Student: The target is WAPL (Wings apart-like protein regulation of heterochromatin) from Andropogoneae.

Target sequence: MEAEEYGEMMESVDEVTFALDELRPAAQKRTRRASLLALRGICASAERRRVLRSQGLVQQIIDAILVLDIDDPPCAIAAGALLFVLASDVSTS

Starting antibody Fv: VH: QVQLQQSGAELVKPGASVKLSCKASGYASTTPYSYWVKQRPGQGLEWIGEITIVRDKTNFNEKFKSKATLTVDKSSSTAYMQLSSLTSEDSAVYYCTRGIVLDYWGQGTLVTVSA VL: DIQMTQSPASLSVSVGETVTITCRASENVGKYFAWYQQKQGKSPQLLVYAVSVLADGVPSRFSGSGSGTQYSLKINSLQSEDFGSYYCQHSYTEPITFGGGTKLEIK

Predicted complex (target, then binder):
Amino acid sequence: MEAEEYGEMMESVDEVTFALDELRPAAQKRTRRASLLALRGICASAERRRVLRSQGLVQQIIDAILVLDIDDPPCAIAAGALLFVLASDVSTS
Amino acid sequence: QVQLQQSGAELVKPGASVKLSCKASGYASTTPYSYWVKQRPGQGLEWIGEITIVRDKTNFNEKFKSKATLTVDKSSSTAYMQLSSLTSEDSAVYYCTRGIVLDYWGQGTLVTVSA
Amino acid sequence: DIQMTQSPASLSVSVGETVTITCRASENVGKYFAWYQQKQGKSPQLLVYAVSVLADGVPSRFSGSGSGTQYSLKINSLQSEDFGSYYCQHSYTEPITFGGGTKLEIK
């Protein structure tokens, strides 16, 4: 693996793990919303989703969404879109 | 396949310290949180605390805040818990666990504090 | 701290029976609620999370339910591999706490 490709992979892993930390139950709704939107942006790329799946992070994102008690429409929409994209990739791999 | 491997059993004297390790491999190594849980013989589970891997941020059960120190070495995917000023009350099995929903558990490390 | 009170503390049942274990939280924990199974001499294993979502590989005879402060784990048609201890747990606020456990023994 080229050093540039490895660096880009680790940046994606770091971005996702950072966003997942902000989805803790104690996090404020504002912080939670920003993190869900960030995850949606990261996961919009099929290449980045493939990297995240190879690192086992797709399931961690799904688990984080499933444990959230989402009572905010923007968060619910972001979470739903994210789940849809991640579930679609499972069927193609 | 073992995804969280904990260090071996410890037999220590009162007043000493011990440092337990938990090495993550496979999918467990990319999970964002590392947790530690205490179980005394024949008893239930107690959450000791957690450390977030990327931020090195710790949160403790107040009961253990002066007892336990949590650290992580990202390059080796190894989490550590140091227990200080050991007493017989600290004799237990200690589990490391990881994942958003605690879906990865180590095999446990028995710590026995005996005069 | 949120206290998690499990009932019963122990239960002796036959294979094929239906079992319900309850857990009461001292305050509303919403969906931040999970069940763990611990077989003798083994580590705890996640059984149910988010109240009702079965962990990967968990048989459909297990089901979780509840809301607010009252939660239940139901085991339909109990199997011999289901004996062990069961713990409820909340992750609503810190500290994360577990119930005292329910020991399930096969008659």

Tutor: All the structures and binding outcomes here are computed predictions, with nothing measured by experiment.

Student: I number each chain sequentially, marking heavy and light residues H: and L: and leaving target residues unprefixed. What does H:V101M in CDR-H3 do?

Tutor: The starting design has no reliable pose, so the valine has no contacts to assign. The edit is computed to be unfavorable. The pose stays uncertain with methionine, leaving the cause unexplained.

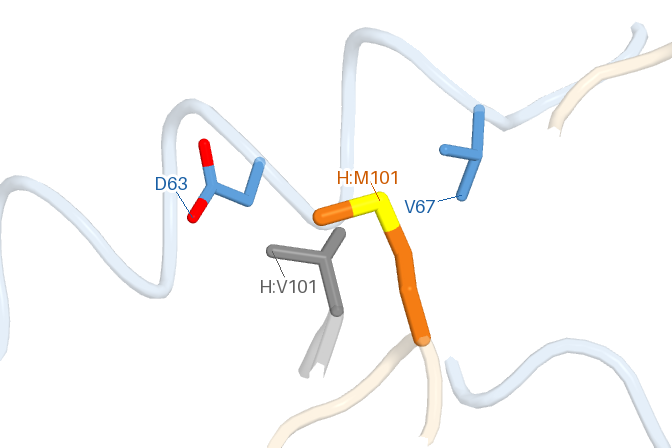
H:V101M with the old side chain gray, the new one orange, and target residues D63 and V67 blue. Dashes in these pictures mark polar contacts in a single prediction; the text follows the consensus of the predictions, so the two can differ.

Student: What about H:R55K in CDR-H2?

Tutor: The arginine's partners are likewise unknown. Predicted binding is essentially unchanged. Lysine preserves the positive charge and leaves the pose unsettled, so the starting design remains the running best.

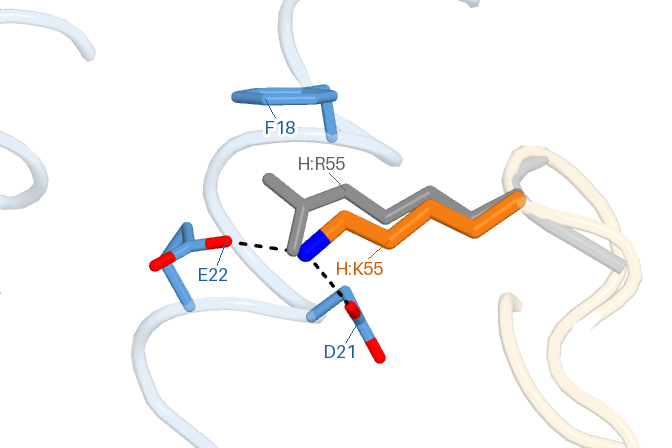
H:R55K with target residues F18, D21 and E22.

Student: And H:I100D in CDR-H3?

Tutor: The isoleucine cannot be placed against the target either. This variant is disfavored by the calculation. It trades a hydrophobic side chain for a charged one, but offers no trustworthy contacts to explain the result.

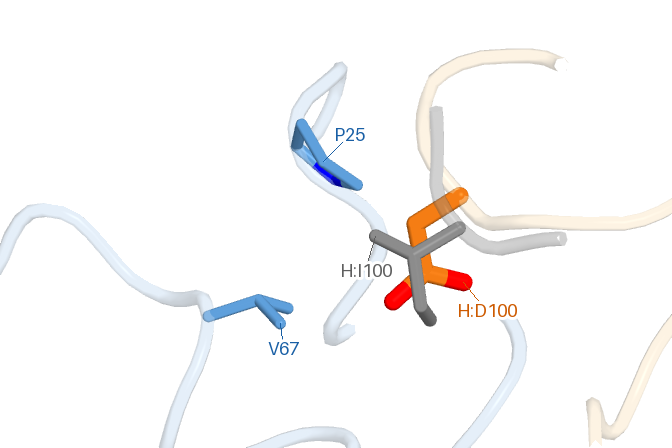
H:I100D with target residues P25 and V67, the old binder overlaid on the new pose.

Student: How does L:K31R in CDR-L1 fare?

Tutor: The lysine has no defined partners. Arginine is predicted to strengthen binding, and this variant becomes the running best. A credible pose emerges, with L:R31 hydrogen bonding to the backbone of target L66 and L68. Its broad guanidinium group can reach neighboring carbonyls together, which may anchor the loop.

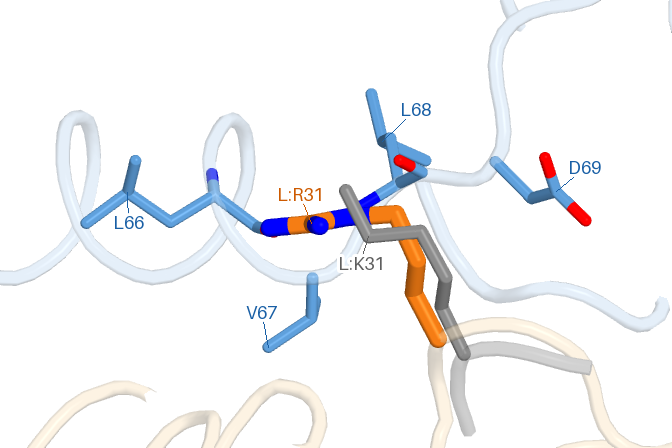
L:K31R with target residues L66, V67, L68 and D69.

Student: What happens when H:Y33F in CDR-H1 and L:Y92L in CDR-L3 come together?

Tutor: H:Y33 hydrogen bonds to the backbone of target L20 and D21 and rests against D21 and R24, while L:Y92 only grazes P25. The modelled interface improves, and both edits carry forward. H:F33 gives up the hydrogen bonds but keeps the packing, and L:L92 still just brushes P25. The hydroxyl at H:33 seems dispensable, though neither edit can be credited alone.

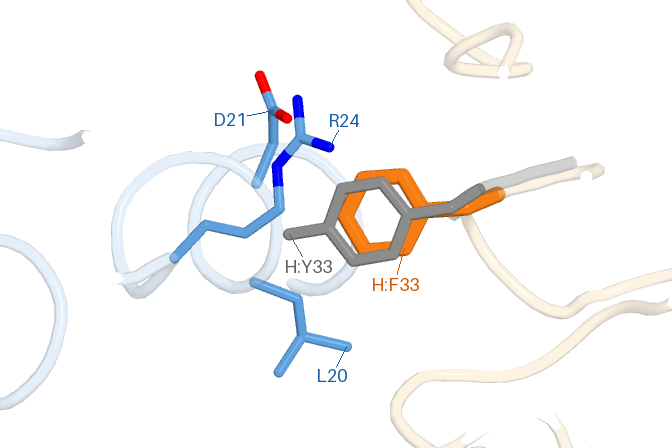
H:Y33F with target residues L20, D21 and R24.

Student: What comes of L:A50W in CDR-L2?

Tutor: The alanine sits against target V67. Tryptophan is strongly disfavored by the calculation. The complex no longer has a dependable pose, perhaps because the large indole cannot fit where a methyl group does.

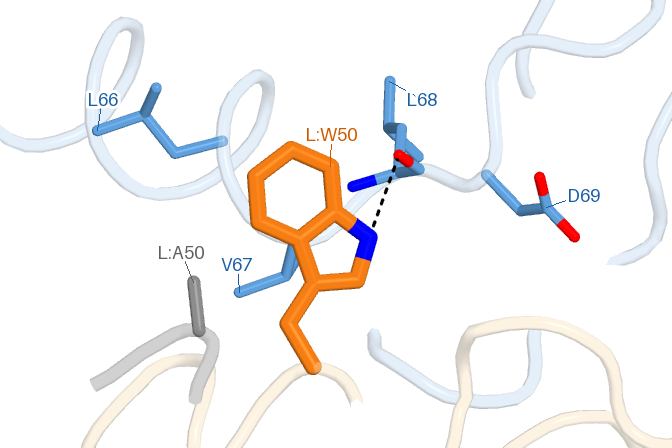
L:A50W with target residues L66, V67, L68 and D69.

Student: And H:I100R?

Tutor: In the running best, the isoleucine nestles among target L20, Q60, D63 and A64, and its backbone hydrogen bonds to Q60. The edit is predicted to weaken binding greatly. No reliable pose remains. Despite the nearby acidic D63, burying a charge beside L20 and A64 is probably costly.

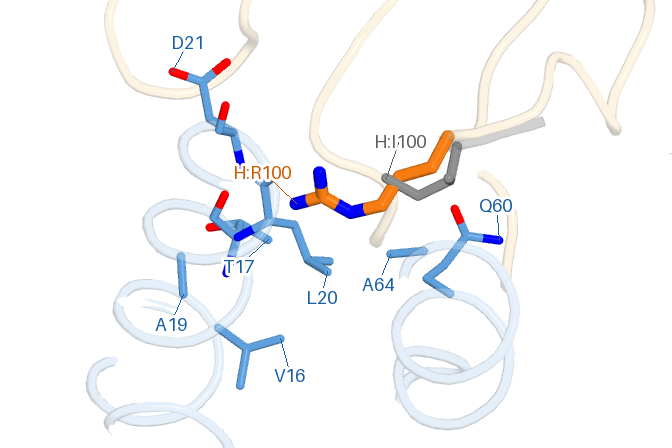
H:I100R overlaid on the earlier design's pose, with target residues V16, T17, A19, L20, D21, Q60 and A64.

Student: What does H:F33L do?

Tutor: The phenylalanine lies against target D21 and R24. With leucine, the modelled interface deteriorates. Only the R24 contact survives, and H:I100 also loses L20. A flat ring may cover this surface better than a branched side chain.

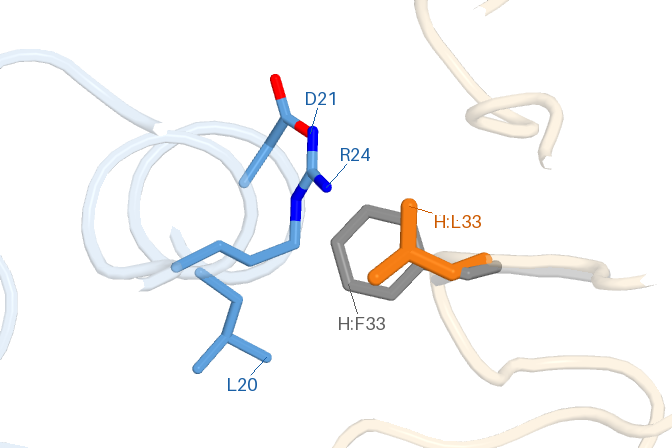
H:F33L with target residues L20, D21 and R24.

Student: And H:F33G at the same position?

Tutor: This removes the ring from target D21 and R24 altogether, and is computed to be unfavorable. Glycine scarcely reaches D21, and H:I100 stops packing against L20 and Q60. New contacts join H:P32 to Q60, L:Y32 to R32 and L:E94 to A26, but apparently do not make up for the ring. H:F33 stays.

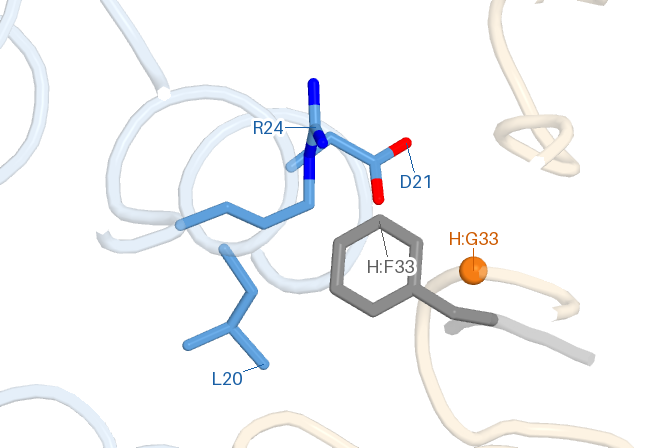
H:F33G with target residues L20, D21 and R24.

Student: How about H:I100Y?

Tutor: The isoleucine touches target L20, Q60, D63 and A64. Tyrosine is favored by the calculation and enters the running best. It keeps L20, A64 and the backbone hydrogen bond to Q60 while extending to R24, and H:P32 now packs against Q60 in its place. The longer aromatic side chain probably bridges the two helical stretches more fully.

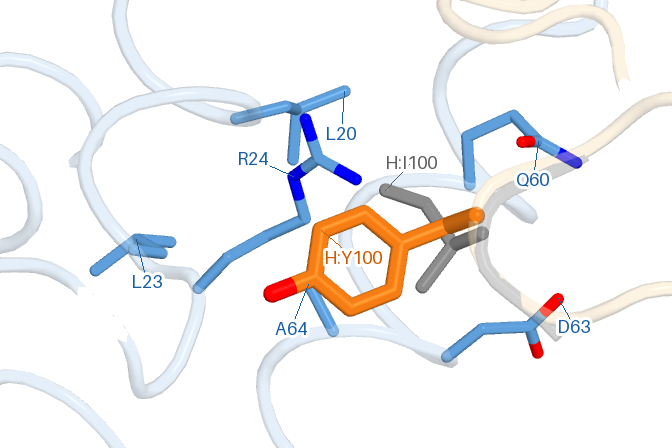
H:I100Y with target residues L20, L23, R24, Q60, D63 and A64.

Student: What is the effect of the framework edit L:Y49H?

Tutor: The tyrosine hydrogen bonds to target D63 and leans on D63, L66 and V67. The edit is predicted to strengthen binding and is kept. Histidine touches only D63, while L:R31 gains contact with V67. The smaller ring may let its neighbors settle, but the contacts do not clearly explain the gain.

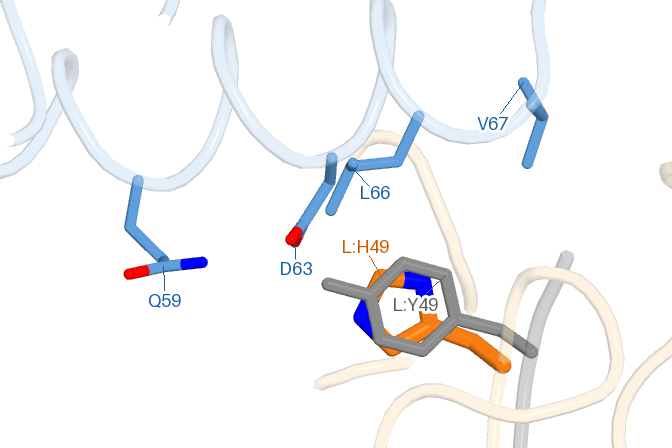
L:Y49H with target residues Q59, D63, L66 and V67.

Student: What if H:Y100I restores the isoleucine?

Tutor: The tyrosine now meets target L20, R24, D63 and A64, with its backbone bonded to Q60. The reversal is computed to be unfavorable. Isoleucine trades R24 for packing against Q60, and H:V101 picks up D63, but H:P32 loses Q60 and the salt bridge from H:K57 to D21 disappears. This supports the idea that reaching R24 matters, and H:Y100 stays.

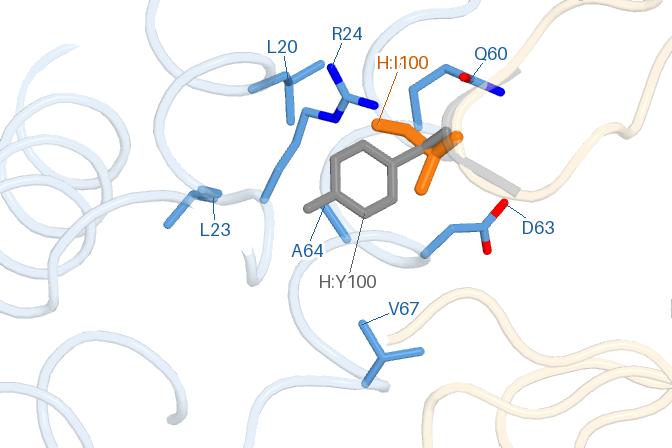
H:Y100I with target residues L20, L23, R24, Q60, D63, A64 and V67.

Student: How does L:A50N turn out?

Tutor: In the running best, the alanine rests on target L66. The modelled interface deteriorates sharply. Asparagine touches V67 and hydrogen bonds to its backbone, but the whole pose shifts. H:Y27 leaves Q55 and G56 to bond with D63, H:T30 moves its hydrogen bond from Q55 to Q60, and H:F33 gains P25. Taken with the tryptophan variant, this suggests that L:50 has little spare room.

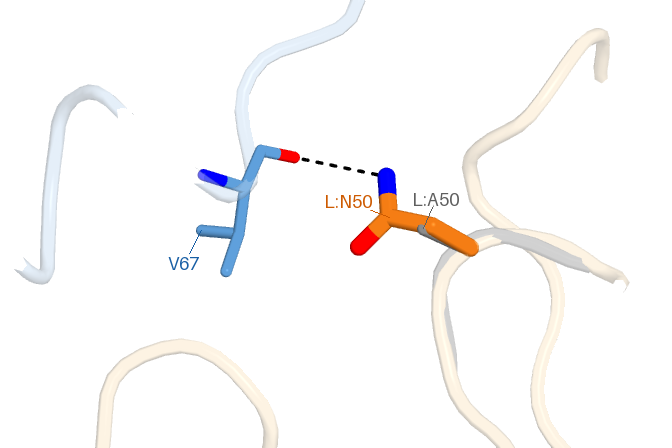
L:A50N with target residue V67, the old binder overlaid on the new pose.

Student: And L:H49F?

Tutor: The histidine contacts target D63 alone. The calculation finds little difference, so L:H49 remains. Phenylalanine covers D63, L66 and V67, while L:R31 loses V67 and L:A50 loses L66, changes that may cancel. Since phenylalanine roughly matches histidine, tyrosine's drawback here could be its hydroxyl more than its ring size.

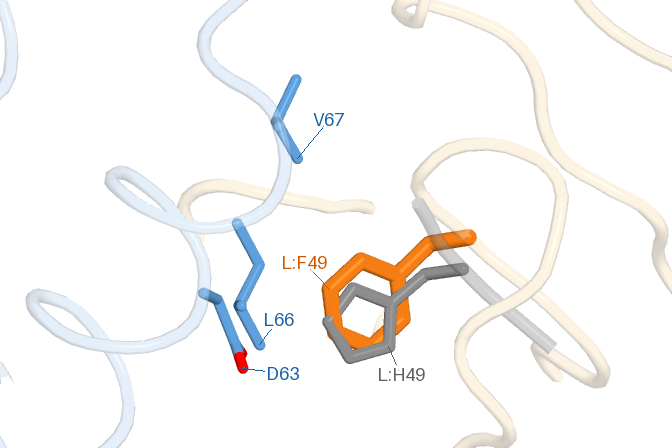
L:H49F with target residues D63, L66 and V67.

Student: What about H:R55F combined with H:Y100M?

Tutor: H:R55 lies against target F18 and forms salt bridges with D21 and E22, while H:Y100 contacts L20, R24, D63 and A64. The pair is predicted to weaken binding severely. H:F55 finds no lasting partner. H:M100 touches L20, L23, R24, Q60 and A64 and retains the backbone hydrogen bond to Q60. Elsewhere, H:V101 gains D63, L:H49 loses it, and H:P32 loses Q60. The missing salt bridges are a plausible cause, but this variant cannot separate the two edits, and neither is kept.

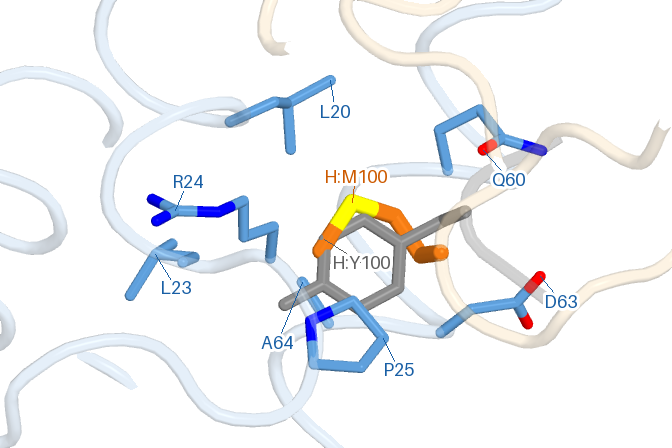
H:Y100M with target residues L20, L23, R24, P25, Q60, D63 and A64.

Student: Which design is best overall?

Tutor: It carries H:Y33F, H:I100Y, L:K31R, L:Y49H and L:Y92L. The calculation strongly favors it over the start, and its interface is predicted with confidence.

Final design: VH: QVQLQQSGAELVKPGASVKLSCKASGYASTTPFSYWVKQRPGQGLEWIGEITIVRDKTNFNEKFKSKATLTVDKSSSTAYMQLSSLTSEDSAVYYCTRGYVLDYWGQGTLVTVSA VL: DIQMTQSPASLSVSVGETVTITCRASENVGRYFAWYQQKQGKSPQLLVHAVSVLADGVPSRFSGSGSGTQYSLKINSLQSEDFGSYYCQHSLTEPITFGGGTKLEIK

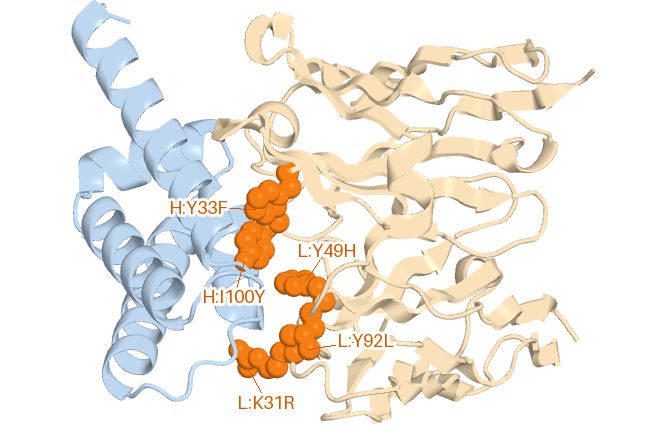
The final complex, with the target pale blue, the binder pale orange, and side chains that differ from the start as orange spheres.

Student: So what does this target want from a binder?

Tutor: The predictions favor aromatic rings on its helical surface: tyrosine at H:100, spanning target L20, R24, D63 and A64, and phenylalanine at H:33, against D21 and R24. Complementary charges surround them in the model. H:R55 pairs with D21 and E22, H:K57 with D21, H:K74 with D14, and H:E50 with R24, although no variant isolates the worth of those salt bridges.

On the light chain, the predictions favor arginine at L:31 to bond with the target backbone around L66, a small alanine at L:50, and histidine or phenylalanine at L:49 beside D63.

They argue against a charge at H:100, losing the ring at H:33 or enlarging L:50, and more tentatively against removing the positive charge at H:55. An added hydrogen bond is no guarantee of better predicted binding, especially when the rest of the binder shifts with it.